# Minibinder replacements against RuvA

The target is the Holliday junction branch migration complex subunit RuvA, from the Bacteroidota/Chlorobiota group.

Target sequence: MIAYLKGGILSKKPGKIILDVNGVGYLVLISANTFDQIALLDSVELFIHTAVKEDSITLFGFKSENEKMMFELLISVNGVGPKTALGILSGINVDDLKRAIISSDLNRISMVPGIGKKLAERLVIELKSKIDMVYEEPGQKRIYSGRSEAISALTALGFNFKNVELVIKEISINESDLSAEELIKKALSRLSSK

Starting binder sequence: MEELLKMAIAALIQKLEILIEYLDETFEELEELEEEYEEDGSEEVEEEIEDTEEDIIIMLAFIFHVLNLIKIVITALEQERRENARRQ

Here is the predicted structure of the unmutated complex.
Amino acid sequence: MIAYLKGGILSKKPGKIILDVNGVGYLVLISANTFDQIALLDSVELFIHTAVKEDSITLFGFKSENEKMMFELLISVNGVGPKTALGILSGINVDDLKRAIISSDLNRISMVPGIGKKLAERLVIELKSKIDMVYEEPGQKRIYSGRSEAISALTALGFNFKNVELVIKEISINESDLSAEELIKKALSRLSSK
Amino acid sequence: MEELLKMAIAALIQKLEILIEYLDETFEELEELEEEYEEDGSEEVEEEIEDTEEDIIIMLAFIFHVLNLIKIVITALEQERRENARRQ
């Protein structure tokens, strides 16, 4: 079982990367948020979920243990396979998914392509009692809406992920409850002034 | 600011175009596999069809993600235009 990979990125395609780990190429499936975060990187470290079938081994990669834990909860639900879970995490981030499950927001969950109302109901029913087990990041007092989207939009412009993350963190310390739109404008002002 | 937001929209539209191209290619692969299954009927081809269908769903989720980002940046641009109009 492979639980972690660190390597050079040989190939990037939507949802798939190939990592060179000491001359061995690993095909790793990733979410849209992870794909955005690694867009300008030459190398990456990923937490890995290994899915084993009789005739295949598939690797799923995550930037955080929290995202991996949510993925593993999702696949525990009947009717949710690993690729479906990856699709869910590409359409809704971990914090928003947790909130949607707790509040039984079936419409938000079913907006994700491939997720119907029946599957959304099953997700809520089966995961509501388990969802408190998903880690909240240390030191985080409130869930900040729009942060992930702001980071993704700014990396699309070509700004480095770590620099974007730092700037958004600084803005969030000084100002609370900013929308994704407000975060983008404030961060862009700081990033473009250098 | 307005120009940087326009550049972000253009970059996201370009990402969307690339995703649509990959999706089109994957639909072509699915069509070829479905033709092979009609002639062959093997369990191996059926599994390839299922894998390809799952890939399409993931690609649709990526497209959904990029569309949401485009919406957010357009909203930011509209806000910036209103703020600039008030300064004039």

All structures and effects described here are computed predictions, and none has been confirmed by experiment.

## D55S+F62H

In the starting binder, D55 forms salt bridges with target K16 and K83, while F62, also on helix 2, nestles among target P14, G15, S31, A32, F35 and S90. Together the replacements are predicted to impair binding.

S55 finds no lasting partner, and H62 keeps only target P14, A32 and F35. Binder D51 picks up a salt bridge to target K83, apparently without compensating. The lost charge, the smaller and more polar ring, or both could be responsible.

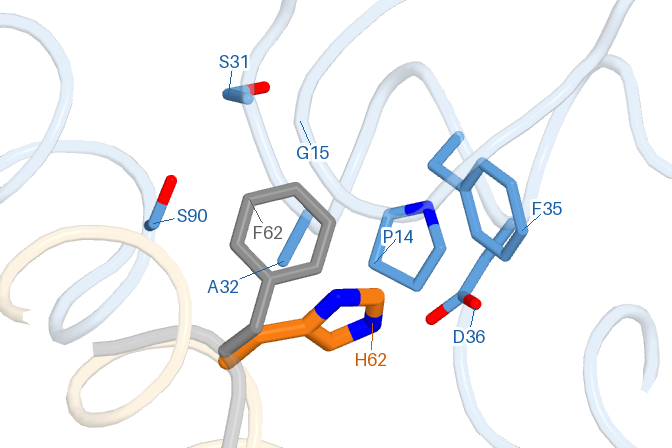
F62H, with the old side chain gray, the new one orange, and target residues including P14, A32 and F35 blue. Dashes in these pictures mark polar contacts in a single prediction; a bond that most other predictions lack is treated as absent in the text.

## F64Y+Q79N

Binder F64 rests against target G91, M111 and P113, and Q79 only grazes target E181 and K185. Predicted affinity is essentially unchanged, so the parent sequence, the best design so far, stays.

Y64 preserves the ring's contacts and adds a hydrogen bond to target R108, while N79 remains peripheral. An exposed hydrogen bond may add little because water can satisfy the same groups.

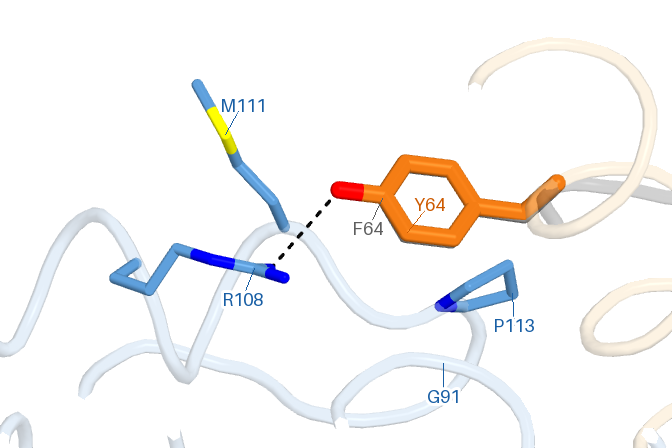
F64Y beside target G91, R108, M111 and P113.

## A61G+F62Y+H65R

On helix 2, A61 touches target G87, F62 fills the patch around target P14 and F35, and H65 leans on target A32 while hydrogen bonding to D36. Computed binding goes down.

G61 makes only faint contact. Y62 keeps its neighbors and hydrogen bonds to the backbone of target G15 and S31, and R65 trades histidine's partners for target N33. The lost contacts or the cost of burying a hydroxyl may outweigh the new bonds.

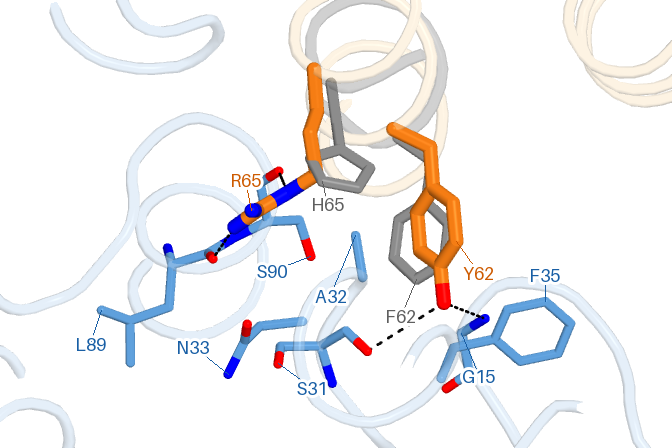
F62Y and H65R near target G15, S31, A32 and N33.

## A8F+F64L+L69M

Binder A8, on helix 1, touches target L157. On helix 2, F64 covers target G91, M111 and P113, and L69 meets target E149 and S152. Predicted affinity falls sharply for this candidate.

F8 reaches target A153, L154, L157 and I184, M69 shifts toward target A153 and A156, and L64 retains only target P113. Losing the broad ring at 64 is a plausible cause, as is crowding where F8 and M69 converge.

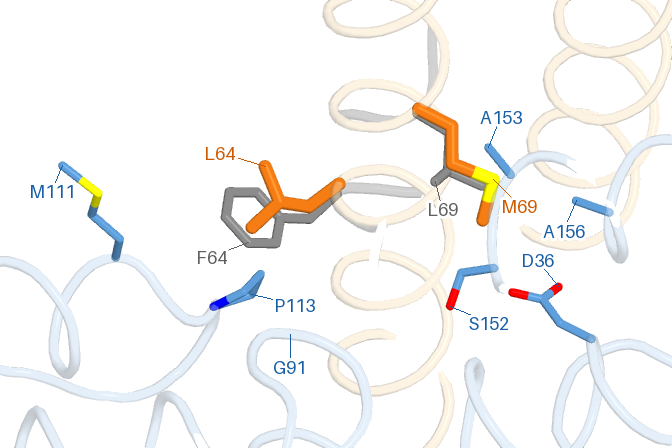
L69M and F64L with target M111, P113, S152 and A156.

## E32R

Binder E32 sits on helix 1 without a regular partner on the target. Reversing its charge leaves computed binding about level, and the replacement is not kept. R32 also stays clear of the target, which probably explains the indifference.

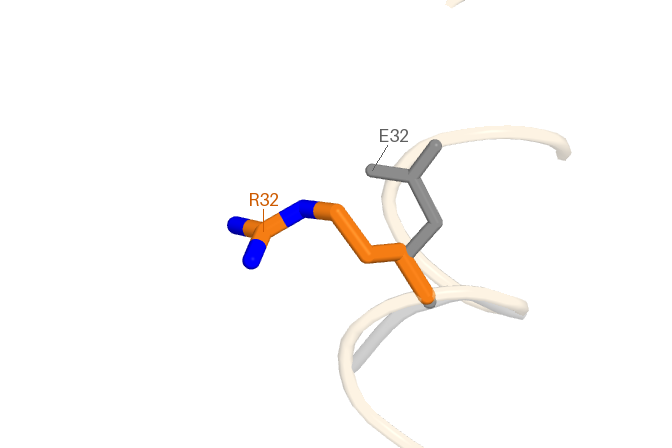
E32R, with no target residue near enough to be drawn.

## A8Q

This candidate lengthens binder A8, whose methyl group touches target L157. Predicted affinity holds roughly steady, and the parent sequence keeps alanine.

Q8 lies against target A153 and L157 and hydrogen bonds to the A153 backbone. There seems to be room for a longer side chain, although stripping water from an amide in this nonpolar spot may cancel the benefit.

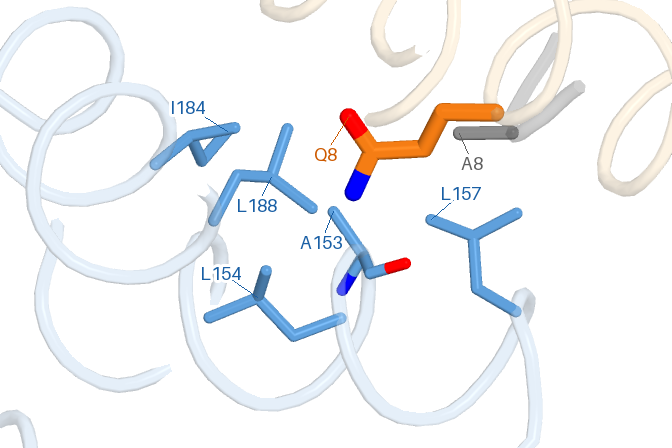
A8Q among target A153, L154, L157, I184 and L188.

## Y22L+F62Y+A76L

Binder Y22 lies against target K13 and P14, F62 occupies the adjoining patch, and A76 meets target E181 and K185. Predicted affinity is far lower.

The binder cannot be placed reliably on the target, so there are no new contacts to interpret. Altering both aromatic residues around target P14 might undermine that region, but the larger residue at 76 could also matter.

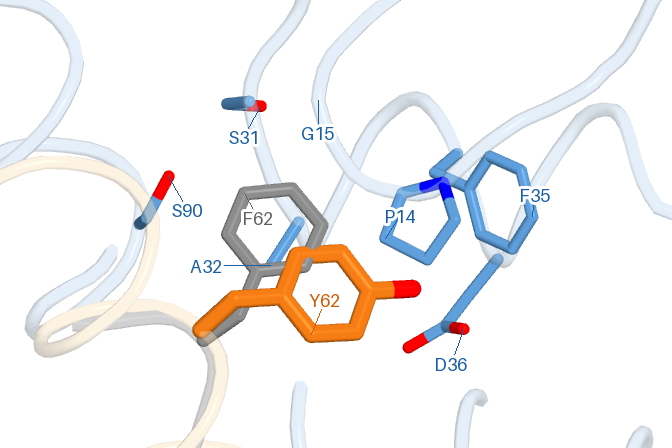
F62Y with target residues including P14, A32 and F35.

## A61G+F62Y

Binder A61 touches target G87, next to the surface that F62 covers between target P14 and S90. With H65 left intact this time, computed binding again goes down.

G61 only skims the target. Y62 hydrogen bonds to the backbone of target G15, I30, S31 and A32, yet binder Y22 loses target K13 and binder F64 loses target M111. The helix may settle differently, gaining polar bonds at the expense of fit elsewhere.

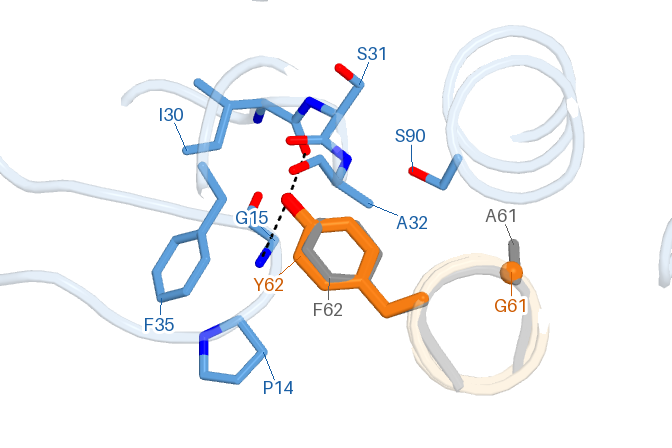
F62Y and A61G near target G15, I30, S31, A32 and S90.

## L19S+K71R

Binder L19 contacts target P14 from helix 1, while K71 on helix 2 has no consistent partner. The pair is predicted to improve binding, and this candidate becomes the parent sequence.

S19 now only brushes target P14, and R71 just reaches target E181. Arginine may offer some attraction to that acid, but such faint contacts do not explain the gain or show which replacement supplies it.

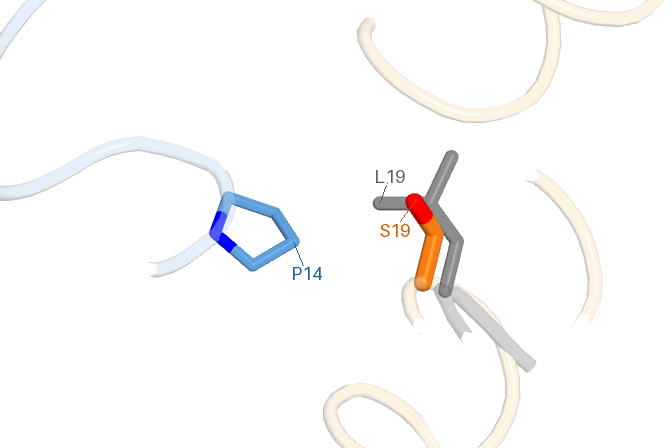
L19S beside target P14.

## F62Y

In the new parent sequence, F62 sits against target P14, G15, A32 and F35. Adding a hydroxyl to this ring, with no other change, makes predicted affinity fall steeply.

Y62 hydrogen bonds to target D36 but leaves P14 and G15. Helix 1 also shifts its contacts, with binder M1 and L5 losing target L188. The patch appears to prefer a wholly nonpolar ring, which would fit the earlier histidine and tyrosine candidates too.

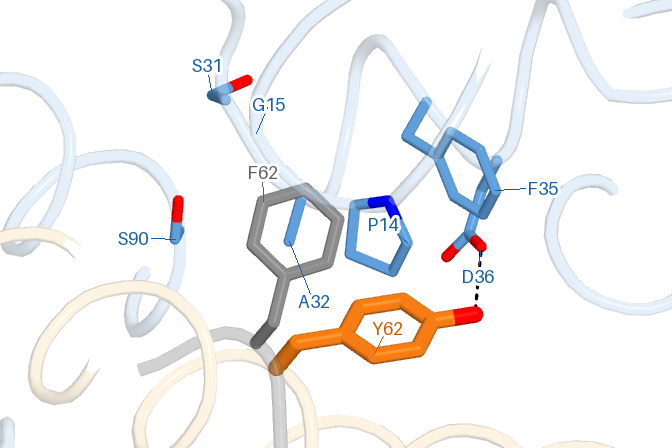
F62Y amid target P14, G15, A32, F35 and D36.

## A8L+A61G+E83Q

Binder A8 touches target L157, A61 touches target G87, and E83 forms a salt bridge with target K185. Computed binding goes up, and all three replacements enter the parent sequence.

L8 spreads across target A153, L154 and L157, and binder L69 gains contact with A153. G61 and Q83 keep only marginal contact. Leucine filling a hydrophobic space is an appealing explanation, though its effect is not separated from the other two.

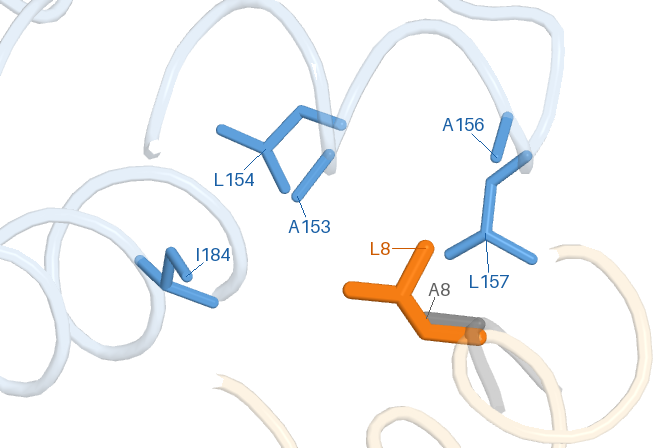
A8L among target A153, L154, A156, L157 and I184.

## E54D+F62Y+F64M

Along helix 2, E54 lies against target K83, F62 against the target's P14 patch, and F64 against target G91, M111 and P113. This combination is predicted to impair binding severely.

D54 still meets target K83. Y62 bonds to target D36 while giving up G15 and S31, and M64 touches target V112 and P113 but loses G91 and M111. The tyrosine probably hurts as it does alone, and flexible methionine may substitute poorly for a flat ring.

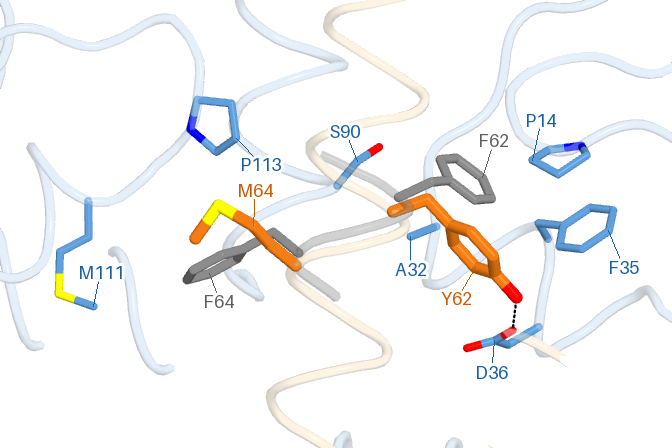
F62Y and F64M with target P14, F35, D36, M111 and P113.

## E54G

Binder E54 rests against target K83 without forming a salt bridge. Predicted affinity rises when the side chain is removed, and G54 is carried forward in the parent sequence.

Glycine hardly reaches target K83, and no new contact accounts for the gain. Less bulk might leave the lysine freer to pair with the binder's nearby D51 and D55, but that is conjecture.

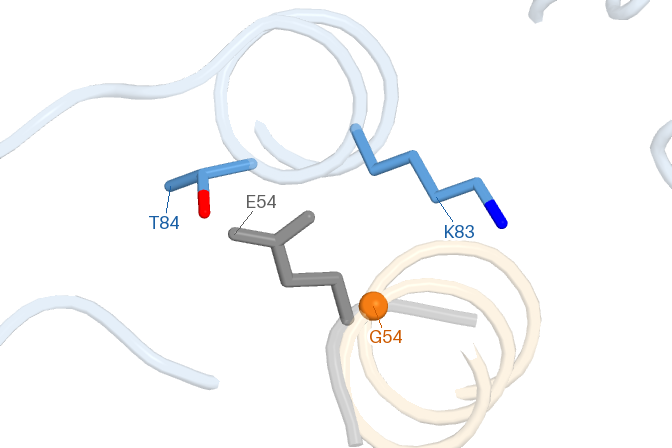
E54G next to target K83 and T84.

## I57D+F62Y+H65R

Binder I57 lightly touches target K83, T84 and G87, F62 covers its usual patch, and H65 engages target A32 and D36. Computed binding goes down by a wide margin.

D57 stays marginal, and Y62 retains only target A32 and F35. R65 forms a salt bridge with target D36 and hydrogen bonds to S148 and S152, while binder K15 loses its own bridge to D36. Binder L8 and A11 lose target L154 and A156, respectively. The new polar links seem a poor exchange for nonpolar contact.

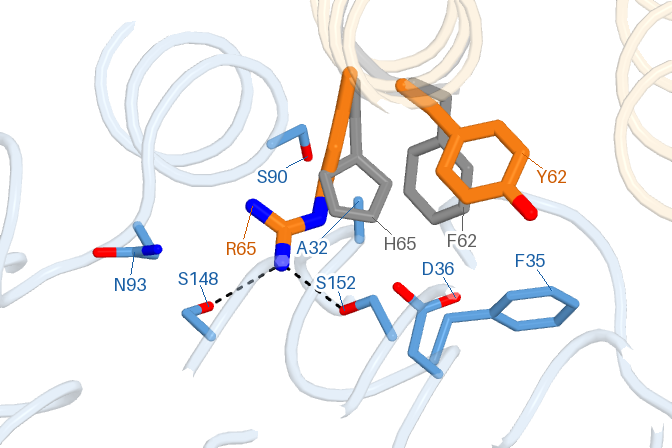
F62Y and H65R with target A32, F35, D36, S148 and S152.

## E43K+H65R

Binder E43 has no stable contact with the target, whereas H65 touches target A32 and hydrogen bonds to D36. With these replacements, predicted affinity is much lower.

K43 remains unengaged. R65 keeps target A32, forms a salt bridge with D36 and hydrogen bonds to N33, S148 and S152. However, binder L8, A11 and L69 lose target L154, A156 and A153, respectively. The long arginine may wedge the neighboring surfaces apart, although the charge reversal at 43 could contribute.

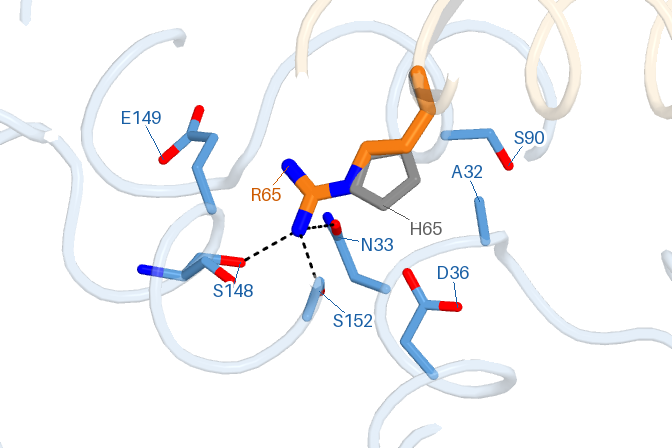
H65R among target A32, N33, D36, S148 and S152.

## E38A+L60D+F62Y

Binder E38 has no steady partner, L60 only grazes target P113, and F62 contacts target P14, G15, S31, A32 and F35. Predicted affinity falls a long way.

A38 and D60 stay as peripheral as the residues they replace, while Y62 loses target G15 and S31. This fits the apparent preference for phenylalanine, and a charge beside the target's nonpolar P113 may add a penalty.

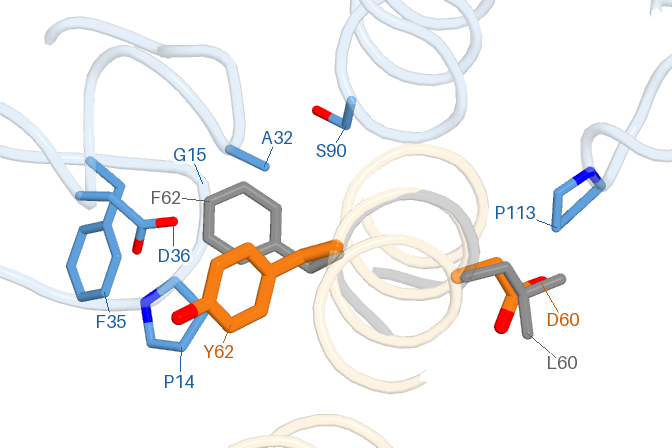
F62Y and L60D near target P14, A32, F35 and P113.

## A8L+L19S+E54G+A61G+K71R+E83Q

The best design overall is the parent sequence established by E54G. Its predicted affinity is far higher than that of the starting binder, and its interface is modelled with confidence.

Final binder sequence: MEELLKMLIAALIQKLEISIEYLDETFEELEELEEEYEEDGSEEVEEEIEDTEGDIIIMLGFIFHVLNLIRIVITALEQERRQNARRQ

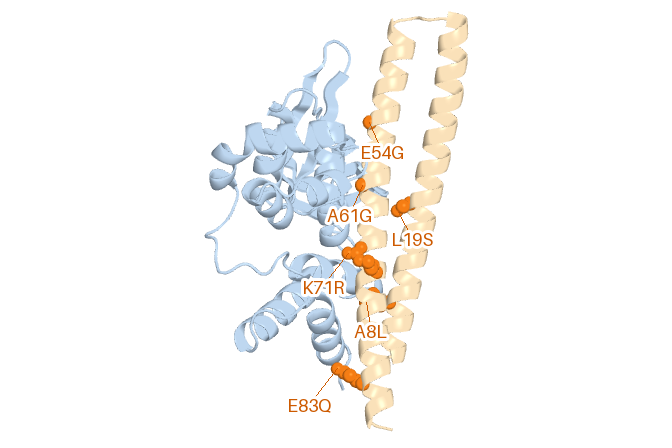
The final complex, with the target pale blue, the binder pale orange, and side chains that differ from the start as orange spheres.

## What the predictions favor against RuvA

The predictions favor phenylalanine at binder position 62, facing target P14, A32 and F35. They also appear to favor an aromatic ring at 64, over target G91, M111 and P113, and histidine at 65, beside target D36. Nonpolar binder residues M1, L5, L8, A11, L12, L69 and I72 cover the target helices spanning E149 to L157 and A180 to S189. Complementary charges complete the interface, with binder D51 and D55 at target K83 and binder K15 at target D36.

At binder position 54, glycine is favored over glutamate. Leucine at 8, serine at 19, glycine at 61, arginine at 71 and glutamine at 83 are supported only in combination.

The clearest replacement to avoid is F62Y, which lowers predicted affinity alone and appears only in candidates that fare worse. Arginine at 65 and nonaromatic residues at 64 also look unfavorable, though neither is tested alone. On this surface, the predictions favor preserving close nonpolar contact over adding hydrogen bonds.